Recognition of a tripartite tricarboxylate transporter substrate binding protein by a minibinder

A tyrosine stands on a loop at one edge of this site, beside a helix bearing valines, an alanine and a leucine, with lysines and an arginine nearby. The target is a tripartite tricarboxylate transporter substrate binding protein from Streptosporangiales, possibly a single domain of it. All structures and binding changes described here are computed by a model, not measured.

Target sequence: MRRRRFFAWGLGLAACAAGCGTQHVTGGATGLRARFVINPGGRRWNPIGQAFVSAARATGYQTGTGTKVTLTGLPALAAAELNNGQTLLDSATPLSRLAGDVEVVVVPANSRFKDFADFGAHLLTRPGQTLLAGGPQGAPDHLLFGLIAKGLGADTRQVDYTGYPSSQEAVVALLSGKAAAAAGLLADWRESIAKGRVRALAVSSAVRLPDFDVPTLLESGVRVDFADWTAAFGPDDMPDESRESAIRMCEDVTGSPGWLAACRASGWISIPLSGDDFARWLGSEVERTRAVLRDLGLVDATKATTCWGSCGNGH

Starting binder, 69 residues: MKKYTDDELLDLFFKLVMKYSKYFTKKDIDAFLDMFFDPSYSNEDFLEYMKDYIKENIGIDFEEFLKEL

Here is the predicted structure of the unmutated complex.
């Protein structure tokens, strides 16, 4: 017996037709540049770490020795807040935000939720009966649903979320009816969307993505701009000269053709923010992450306080 | 021999993936889903594919898997 289910074909092919990719070296300044050891803060950041190192070398920086730079991001921040533990973010010097993975809210193609408004109304009125799926509990996918629920005015404490160890397991869970909706990285859901297995209801970015006809949360009336961001951090207590040198390297790399090409190829949005501007943004991001974890009931309201890279657990 | 509905097959596939997650690559899961949603394949075709996968990659019989549920 053949399958008789409809599957919707989305506008699934966001082809980034880049006309140039091989001449992205802008030329370095003459003279000595500081040297950097650039490491991912975990396996999650291996691909972006390789891209960053390649772009740094193409821009004229020597890597493999020198000042340590660690690439980490929102998943590490969320894990630190969940565990009330000291992390690299608690004892590190913020240098620059680099890129973000955009998140998407999806439902099965045969879902009764035809658009975000349908989903949002159900989540607002029946939060405990709107089964949600994504990555591990308290990780970015869960944070996003907490922020959506808050932005809708729903009871965030009643959000009913099941975390799965991988995006593949979350896909199977959604399609087998274990959840009504899921959130995750667009890169992990792009194939299911393109094949018409799921419908994308919203993207988490501030603006729509090129060649992807899916509204933002902002367009849907939810004041949420969100990314699974990656940033660069130096050691604790960096001398000012070393800090400024590392910030300049991040700026040179994130402005380079090689980096921008790597972001397009990998589906990352380029969202550079460096120095004191990044440090201020990071403080706001820490406070937002802490607040949504509390609203979801995942952390004790009386425990964790995080400062700008110079504090451990609060008091 | 039980005949499975679409919903029962997806539920069985979900249980298989959850129990034996370390054996599944993204490509493996995509291949199962491609077959499930392709109207040229029957429910029996999908079930046979699942049985073969369990035997070849996990190393148990389908009946043994069912007894573990």
């Amino acid at each position: 017996m053949r399958r008789r289910r409809f599957f919707a074909w989305g506008l699934g092919l966001a082809a980034c037709a880049a006309g140039c990719g091989t001449q992205h070296v802008t030329g370095g300044a003459t003279g000595l540049r500081a040297r950097f050891v650039i490491n991912p803060g975990g396996r999650r950041w291996n691909p972006i770490g390789q891209a960053f190192v390649s772009a740094a070398r193409a821009t004229g920086y020597q890597t493999g020795t020198g000042t340590k730079v660690t690439l980490t991001g929102l998943p590490a921040l969320a894990a630190a807040e969940l565990n009330n533990g000291q992390t690299l973010l608690d004892s590190a010097t913020p240098l620059s935000r680099l890129a973000g993975d955009v998140e998407v809210v999806v439902v099965p193609a045969n879902s009764r939720f035809k658009d975000f408004a349908d989903f949002g109304a159900h989540l607002l009125t029946r939060p405990g009966q709107t089964l949600l799926a994504g990555g591990p509990q308290g990780a970015p996918d869960h944070l996003l649903f907490g922020l959506i629920a808050k932005g809708l005015g729903a009871d965030t404490r009643q959000v009913d979320y099941t975390g799965y160890p991988s995006s593949q397991e979350a896909v199977v869970a959604l399609l087998s009816g274990k959840a009504a909706a899921a959130a995750g990285l667009l890169a992990d859901w792009r194939e299911s969307i393109a094949k018409g297995r799921v419908r994308a209801l919203a993207v988490s970015s501030a603006v729509r993505l090129p060649d992807f006809d899916v509204p933002t949360l902002l367009e849907s009336g939810v004041r949420v701009d969100f990314a699974d961001w990656t940033a660069a951090f130096g050691p604790d207590d960096m001398p000012d000269e070393s800090r400024e040198s590392a910030i300049r390297m991040c700026e040179d790399v994130t402005g380079s053709p090689g980096w921008l090409a790597a972001c397009r190829a990998s589906g990352w949005i380029s969202i550079p923010l460096s120095g004191d501007d990044f440090a201020r943004w990071l403080g706001s991001e820490v406070e937002r992450t802490r607040a949504v974890l509390r609203d979801l009931g995942l952390v004790d309201a009386t425990k964790a306080t995080t400062c700008w890279g110079s504090c451990g657990n609060g008091h | 021999m039980k005949k499975y509905t679409d919903d029962e097959l997806l539920d069985l596939f979900f249980k298989l993936v959850m129990k034996y997650s370390k054996y599944f690559t993204k490509k493996d899961i995509d291949a199962f889903l491609d077959m499930f949603f392709d109207p040229s394949y029957s429910n029996e075709d999908f079930l046979e594919y699942m049985k073969d996968y369990i035997k070849e990659n996990i190393g148990i019989d389908f009946e043994e898997f069912l007894k573990e549920l």

The binder's first helix lays Phe13, Phe14 and Met18 against the target patch around Tyr164 and Val172, while its second presents Leu33, Phe37 and acidic side chains toward the target's Leu175, Lys195 and Arg197. Each round makes substitutions in the baseline, the best design so far.

After M18I and K26N in round 1, the binder is predicted to hold the target more tightly, and both are carried forward. In the first helix, Ile18 keeps methionine's contact with target Tyr164 but leaves Glu169, which binder Val17 now touches. In the second, Asn26 stays against target Gln168 and gives up lysine's salt bridge to Glu191. The pose shifts and binder Asp30 gains a salt bridge to target Lys195, so the benefit may come from the overall reseating.

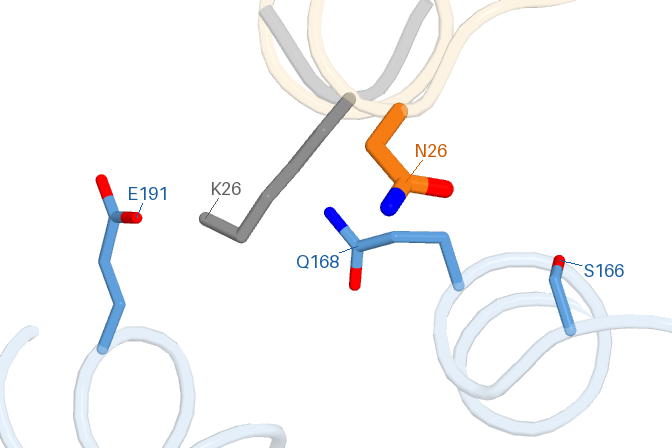
K26N near target Ser166, Gln168 and Glu191, with the old side chain gray, the new one orange and target residues blue. Each close-up shows one of several predicted models, with close polar atoms joined by dashes; only those that persist from model to model count as bonds in the text.

With F14Q and L33N in round 2, predicted binding suffers greatly, and the baseline stands. Binder Phe14 had rested on the target's Tyr164, Val172, Ala173 and Lys178, and Leu33 on its Leu175 and Arg197. The model cannot place the variant reliably, plausibly because polar amides cover these largely nonpolar surfaces poorly.

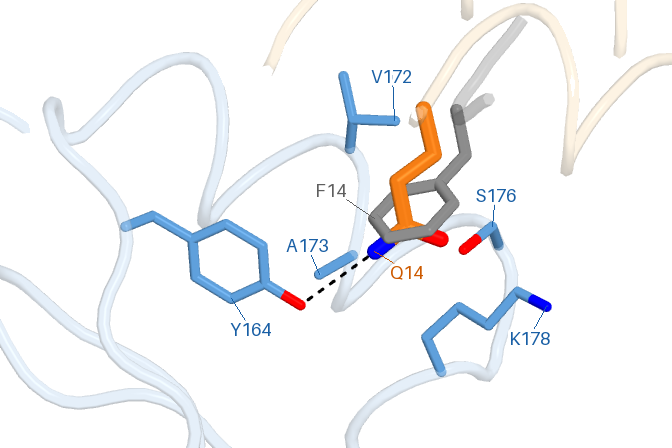
F14Q with target Tyr164, Val172, Ala173 and Lys178.

According to the model, F14L and D34L in round 3 likely diminish binding sharply, and both are dropped. No dependable binding arrangement emerges. Leucine keeps binder position 14 hydrophobic but lacks the broad ring, and at position 34 it cannot replace aspartate's salt bridges to target Lys195 and Arg197. Either loss could be responsible.

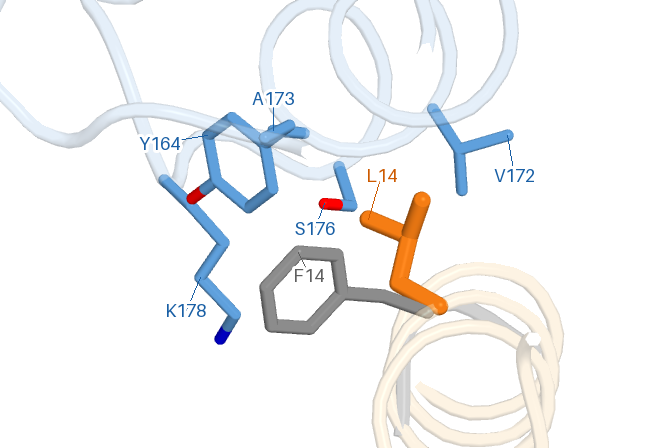
F14L, laid onto the earlier design's pose, with target Tyr164, Val172 and Lys178.

Swapped into the baseline in round 4, D11N and D30N impair predicted binding and are not kept. Binder Asn11 has a hydrogen bond to target Lys178 in place of a salt bridge. Asn30 turns an unfavorable closeness to target Glu191 into a hydrogen bond, but forfeits the bridges to Lys195 and Arg197. The lost charge pairing seems to outweigh the relief.

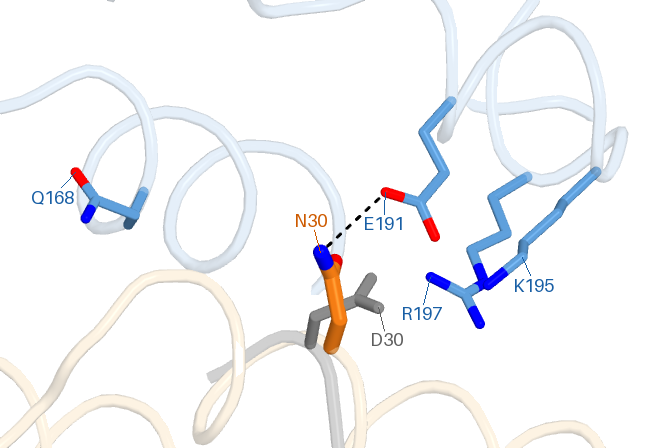
D30N with target Gln168, Glu191, Lys195 and Arg197.

After I29T and F37I in round 5, the binder is expected to hold on far more loosely, leaving the baseline unchanged. Binder Ile29 had leaned on target Gln168, and Phe37 on Leu175 and Arg197; the variant's position is uncertain. Both new side chains are smaller and branch close to the backbone, which may shorten their reach or strain the second helix.

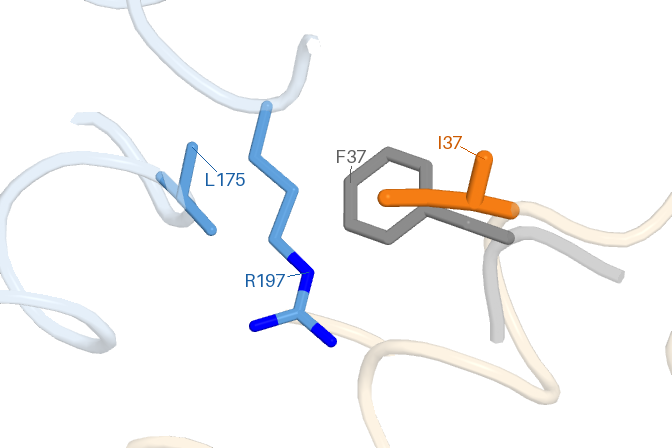
F37I with target Leu175 and Arg197.

As for F13E and D34N in round 6, predicted binding suffers badly, and neither is retained. The first puts a charge where the binder's ring had covered target Val172, and the second removes the charge that paired with Lys195 and Arg197. Either mismatch could explain why the model settles on no convincing complex.

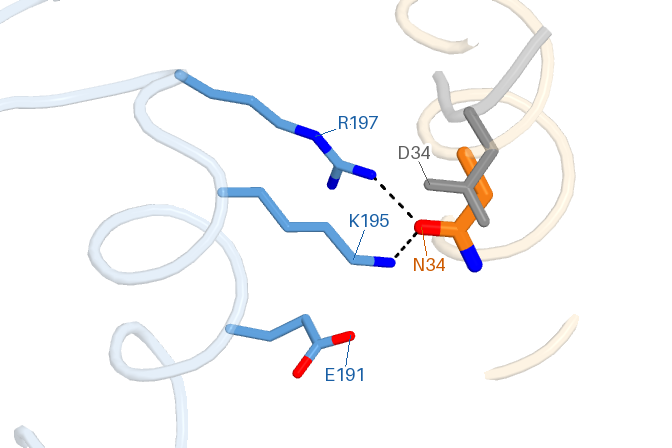
D34N with target Glu191, Lys195 and Arg197.

From what the model says, F14Y and K67E in round 7 likely enhance binding, and the pair enters the baseline. Binder Tyr14 preserves the ring's packing and adds a hydrogen bond to target Tyr164, while binder Leu10 gains contact with target Leu175. Position 67, in the binder's fourth helix, makes no lasting contact before or after. The new hydroxyl is the natural explanation, though an indirect effect of the charge reversal remains possible.

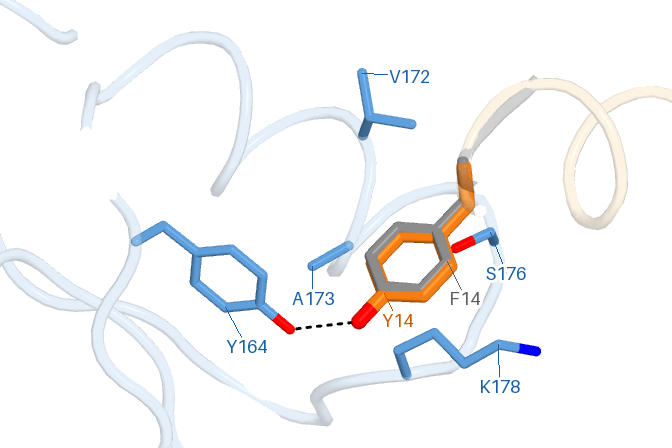
F14Y with target Tyr164, Val172, Ala173 and Lys178.

Introduced in round 8, F13L and F37L boost predicted binding and are carried forward. Binder Leu13 still covers target Val172, and Leu37 keeps Arg197 while releasing Leu175. Binder Leu33 moves from target Leu175 to Val171, and Asp30 comes against target Gln168. The smaller side chains may let the second helix settle more comfortably.

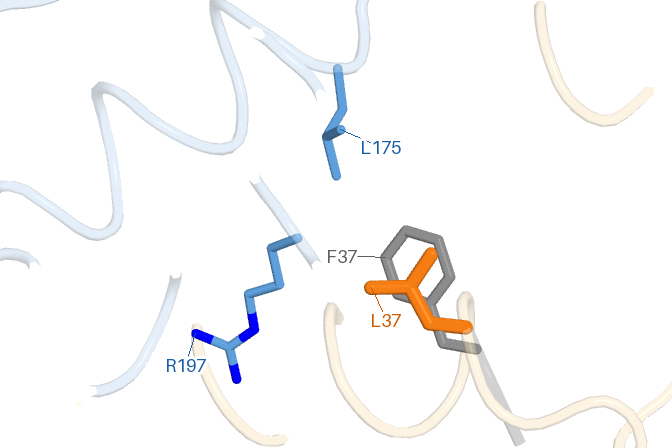
F37L with target Leu175 and Arg197.

After Y14W and S21N in round 9, the modelled grip is much looser, and the baseline stays. Binder Trp14 still touches the target's Val172, Ala173 and Lys178 but loses both packing and hydrogen bonding with Tyr164. Asn21, in the same binder helix, keeps serine's hydrogen bond to target Glu169. Suspicion therefore falls mainly on the bulkier ring.

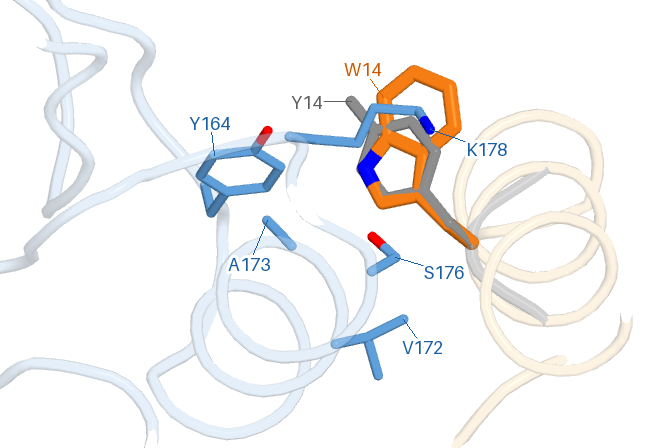
Y14W with target Tyr164, Val172, Ala173 and Lys178.

In the case of Y14F and D30V in round 10, predicted binding suffers severely, and both are discarded. The complex cannot be modelled with confidence. The binder loses the hydroxyl that bonded to target Tyr164 and a carboxylate that paired with Arg197. Since earlier baselines dock with Phe14, valine amid charged target residues is the likelier culprit.

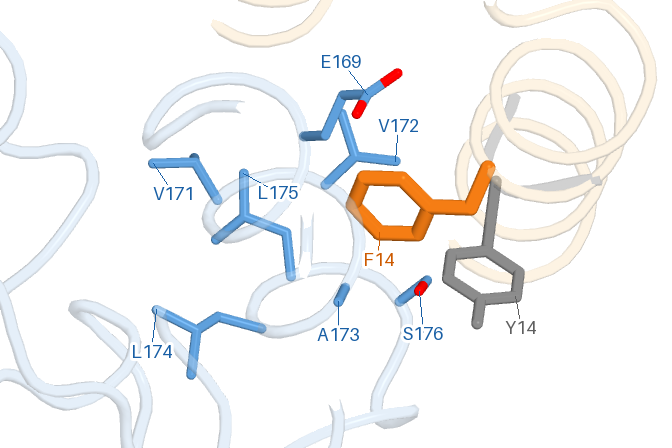
Y14F, laid onto the earlier design's pose, with target Val171, Val172, Ala173 and Leu175.

By the model's account, S21H and I29L in round 11 likely diminish binding greatly, and neither is adopted. Binder His21 lies against target Pro165 and Glu169 without serine's hydrogen bond. Leu29 keeps target Gln168 but trades Glu169 for Val172. The pose shifts, and binder Leu33 leaves target Val171 and Val172 for Leu175, suggesting that the new shapes unseat a favorable arrangement.

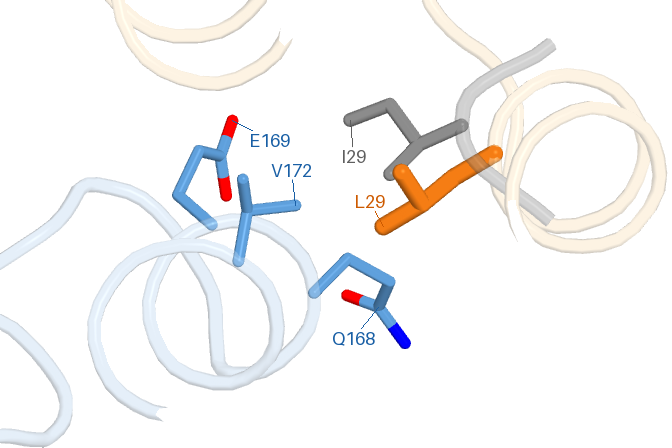
I29L with target Gln168, Glu169 and Val172.

Placed in the baseline in round 12, Y14F and L37F impair predicted binding and are set aside. Binder Phe14 packs as tyrosine did but cannot hydrogen bond to target Tyr164. Phe37 regains target Leu175, yet the pose moves, binder Leu33 leaves the target's valines, and Asp30 leaves its Gln168. Both the missing bond and the displacement may contribute.

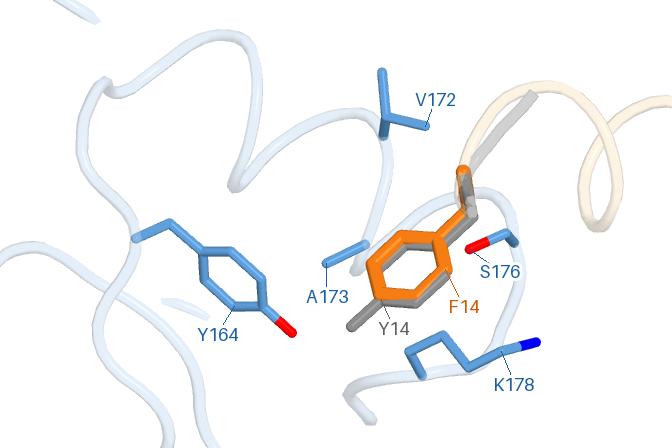
Y14F with target Tyr164, Val172, Ala173 and Lys178.

After L10M and L37F in round 13, the binder is predicted to hold on more loosely, so the baseline remains. Met10, in the binder's first helix, touches target Leu175 and Ser176 just as leucine did. Phe37 again reaches target Leu175, and binder Leu33 and Asp30 lose the same contacts as in round 12. The repetition implicates the larger ring, although it is not tested alone.

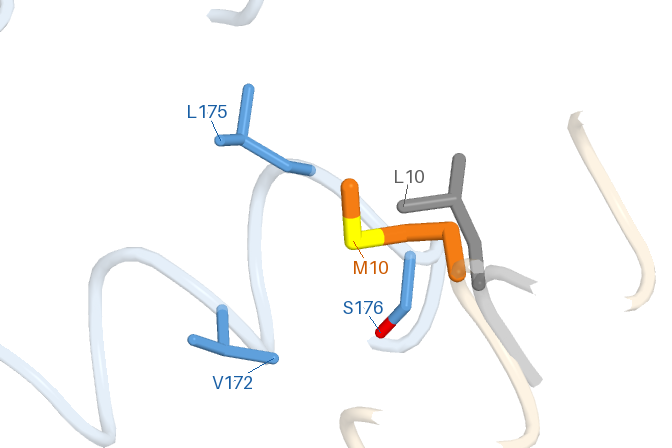
L10M with target Val172, Leu175 and Ser176.

With V17S and L33A in round 14, computed binding suffers heavily, and both are left behind. Binder Val17 had rested against target Glu169, and Leu33 had spanned Val171, Val172 and Arg197. No trustworthy placement is found, probably because the shorter side chains remove nonpolar bulk from both helices.

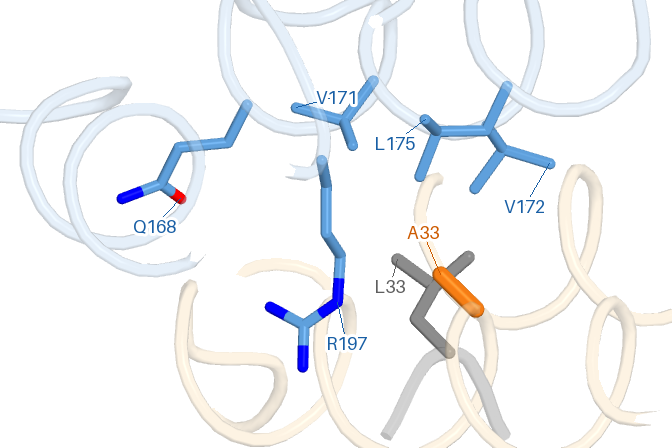
L33A with target Val171, Val172, Leu175 and Arg197.

The model indicates that I29M and D34E in round 15 likely diminish binding steeply, and the baseline holds. Binder Ile29 had fitted against target Gln168 and Glu169, and Asp34 had bridged to Lys195 and Arg197. The substitutions preserve hydrophobicity and charge, yet the docking becomes uncertain. Added length and flexibility may matter, but there are no reliable contacts to show it.

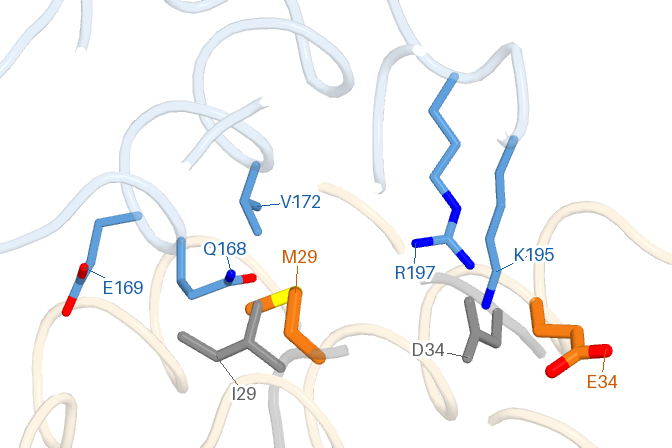
I29M and D34E with target Gln168, Glu169, Val172, Lys195 and Arg197.

The best design is that of round 8, combining F13L, F14Y, M18I, K26N, F37L and K67E. It has a confidently modelled interface and is predicted to bind far better than the start.

Final binder: MKKYTDDELLDLLYKLVIKYSKYFTNKDIDAFLDMFLDPSYSNEDFLEYMKDYIKENIGIDFEEFLEEL

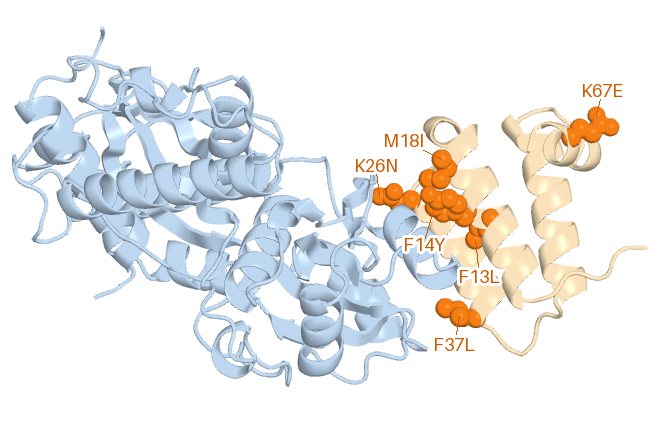
The whole final complex, with the target pale blue, the binder pale orange and side chains that differ from the start as orange spheres.

For this target, the predictions favor a hydrophobic face of moderate bulk with well-placed polar partners, though paired substitutions leave individual contributions inferred. Binder position 14 suits tyrosine, which covers target Val172 and Ala173 and hydrogen bonds to Tyr164. Leucines at binder positions 10, 13, 33 and 37, with Val17, Ile18 and Ile29, supply the surrounding packing. The binder's small polar Ser21 and Asn26 bond to target Glu169 and Gln168, and its aspartates at 11, 30 and 34 answer the target's Lys178, Lys195 and Arg197.

The predictions argue against neutralizing those aspartates, putting polar or very small side chains into the hydrophobic face, and using tryptophan at binder position 14 or phenylalanine at 37. Even conservative replacements at 29 and 34 appear only in designs predicted to bind much more weakly, so shape seems to matter here alongside chemical class.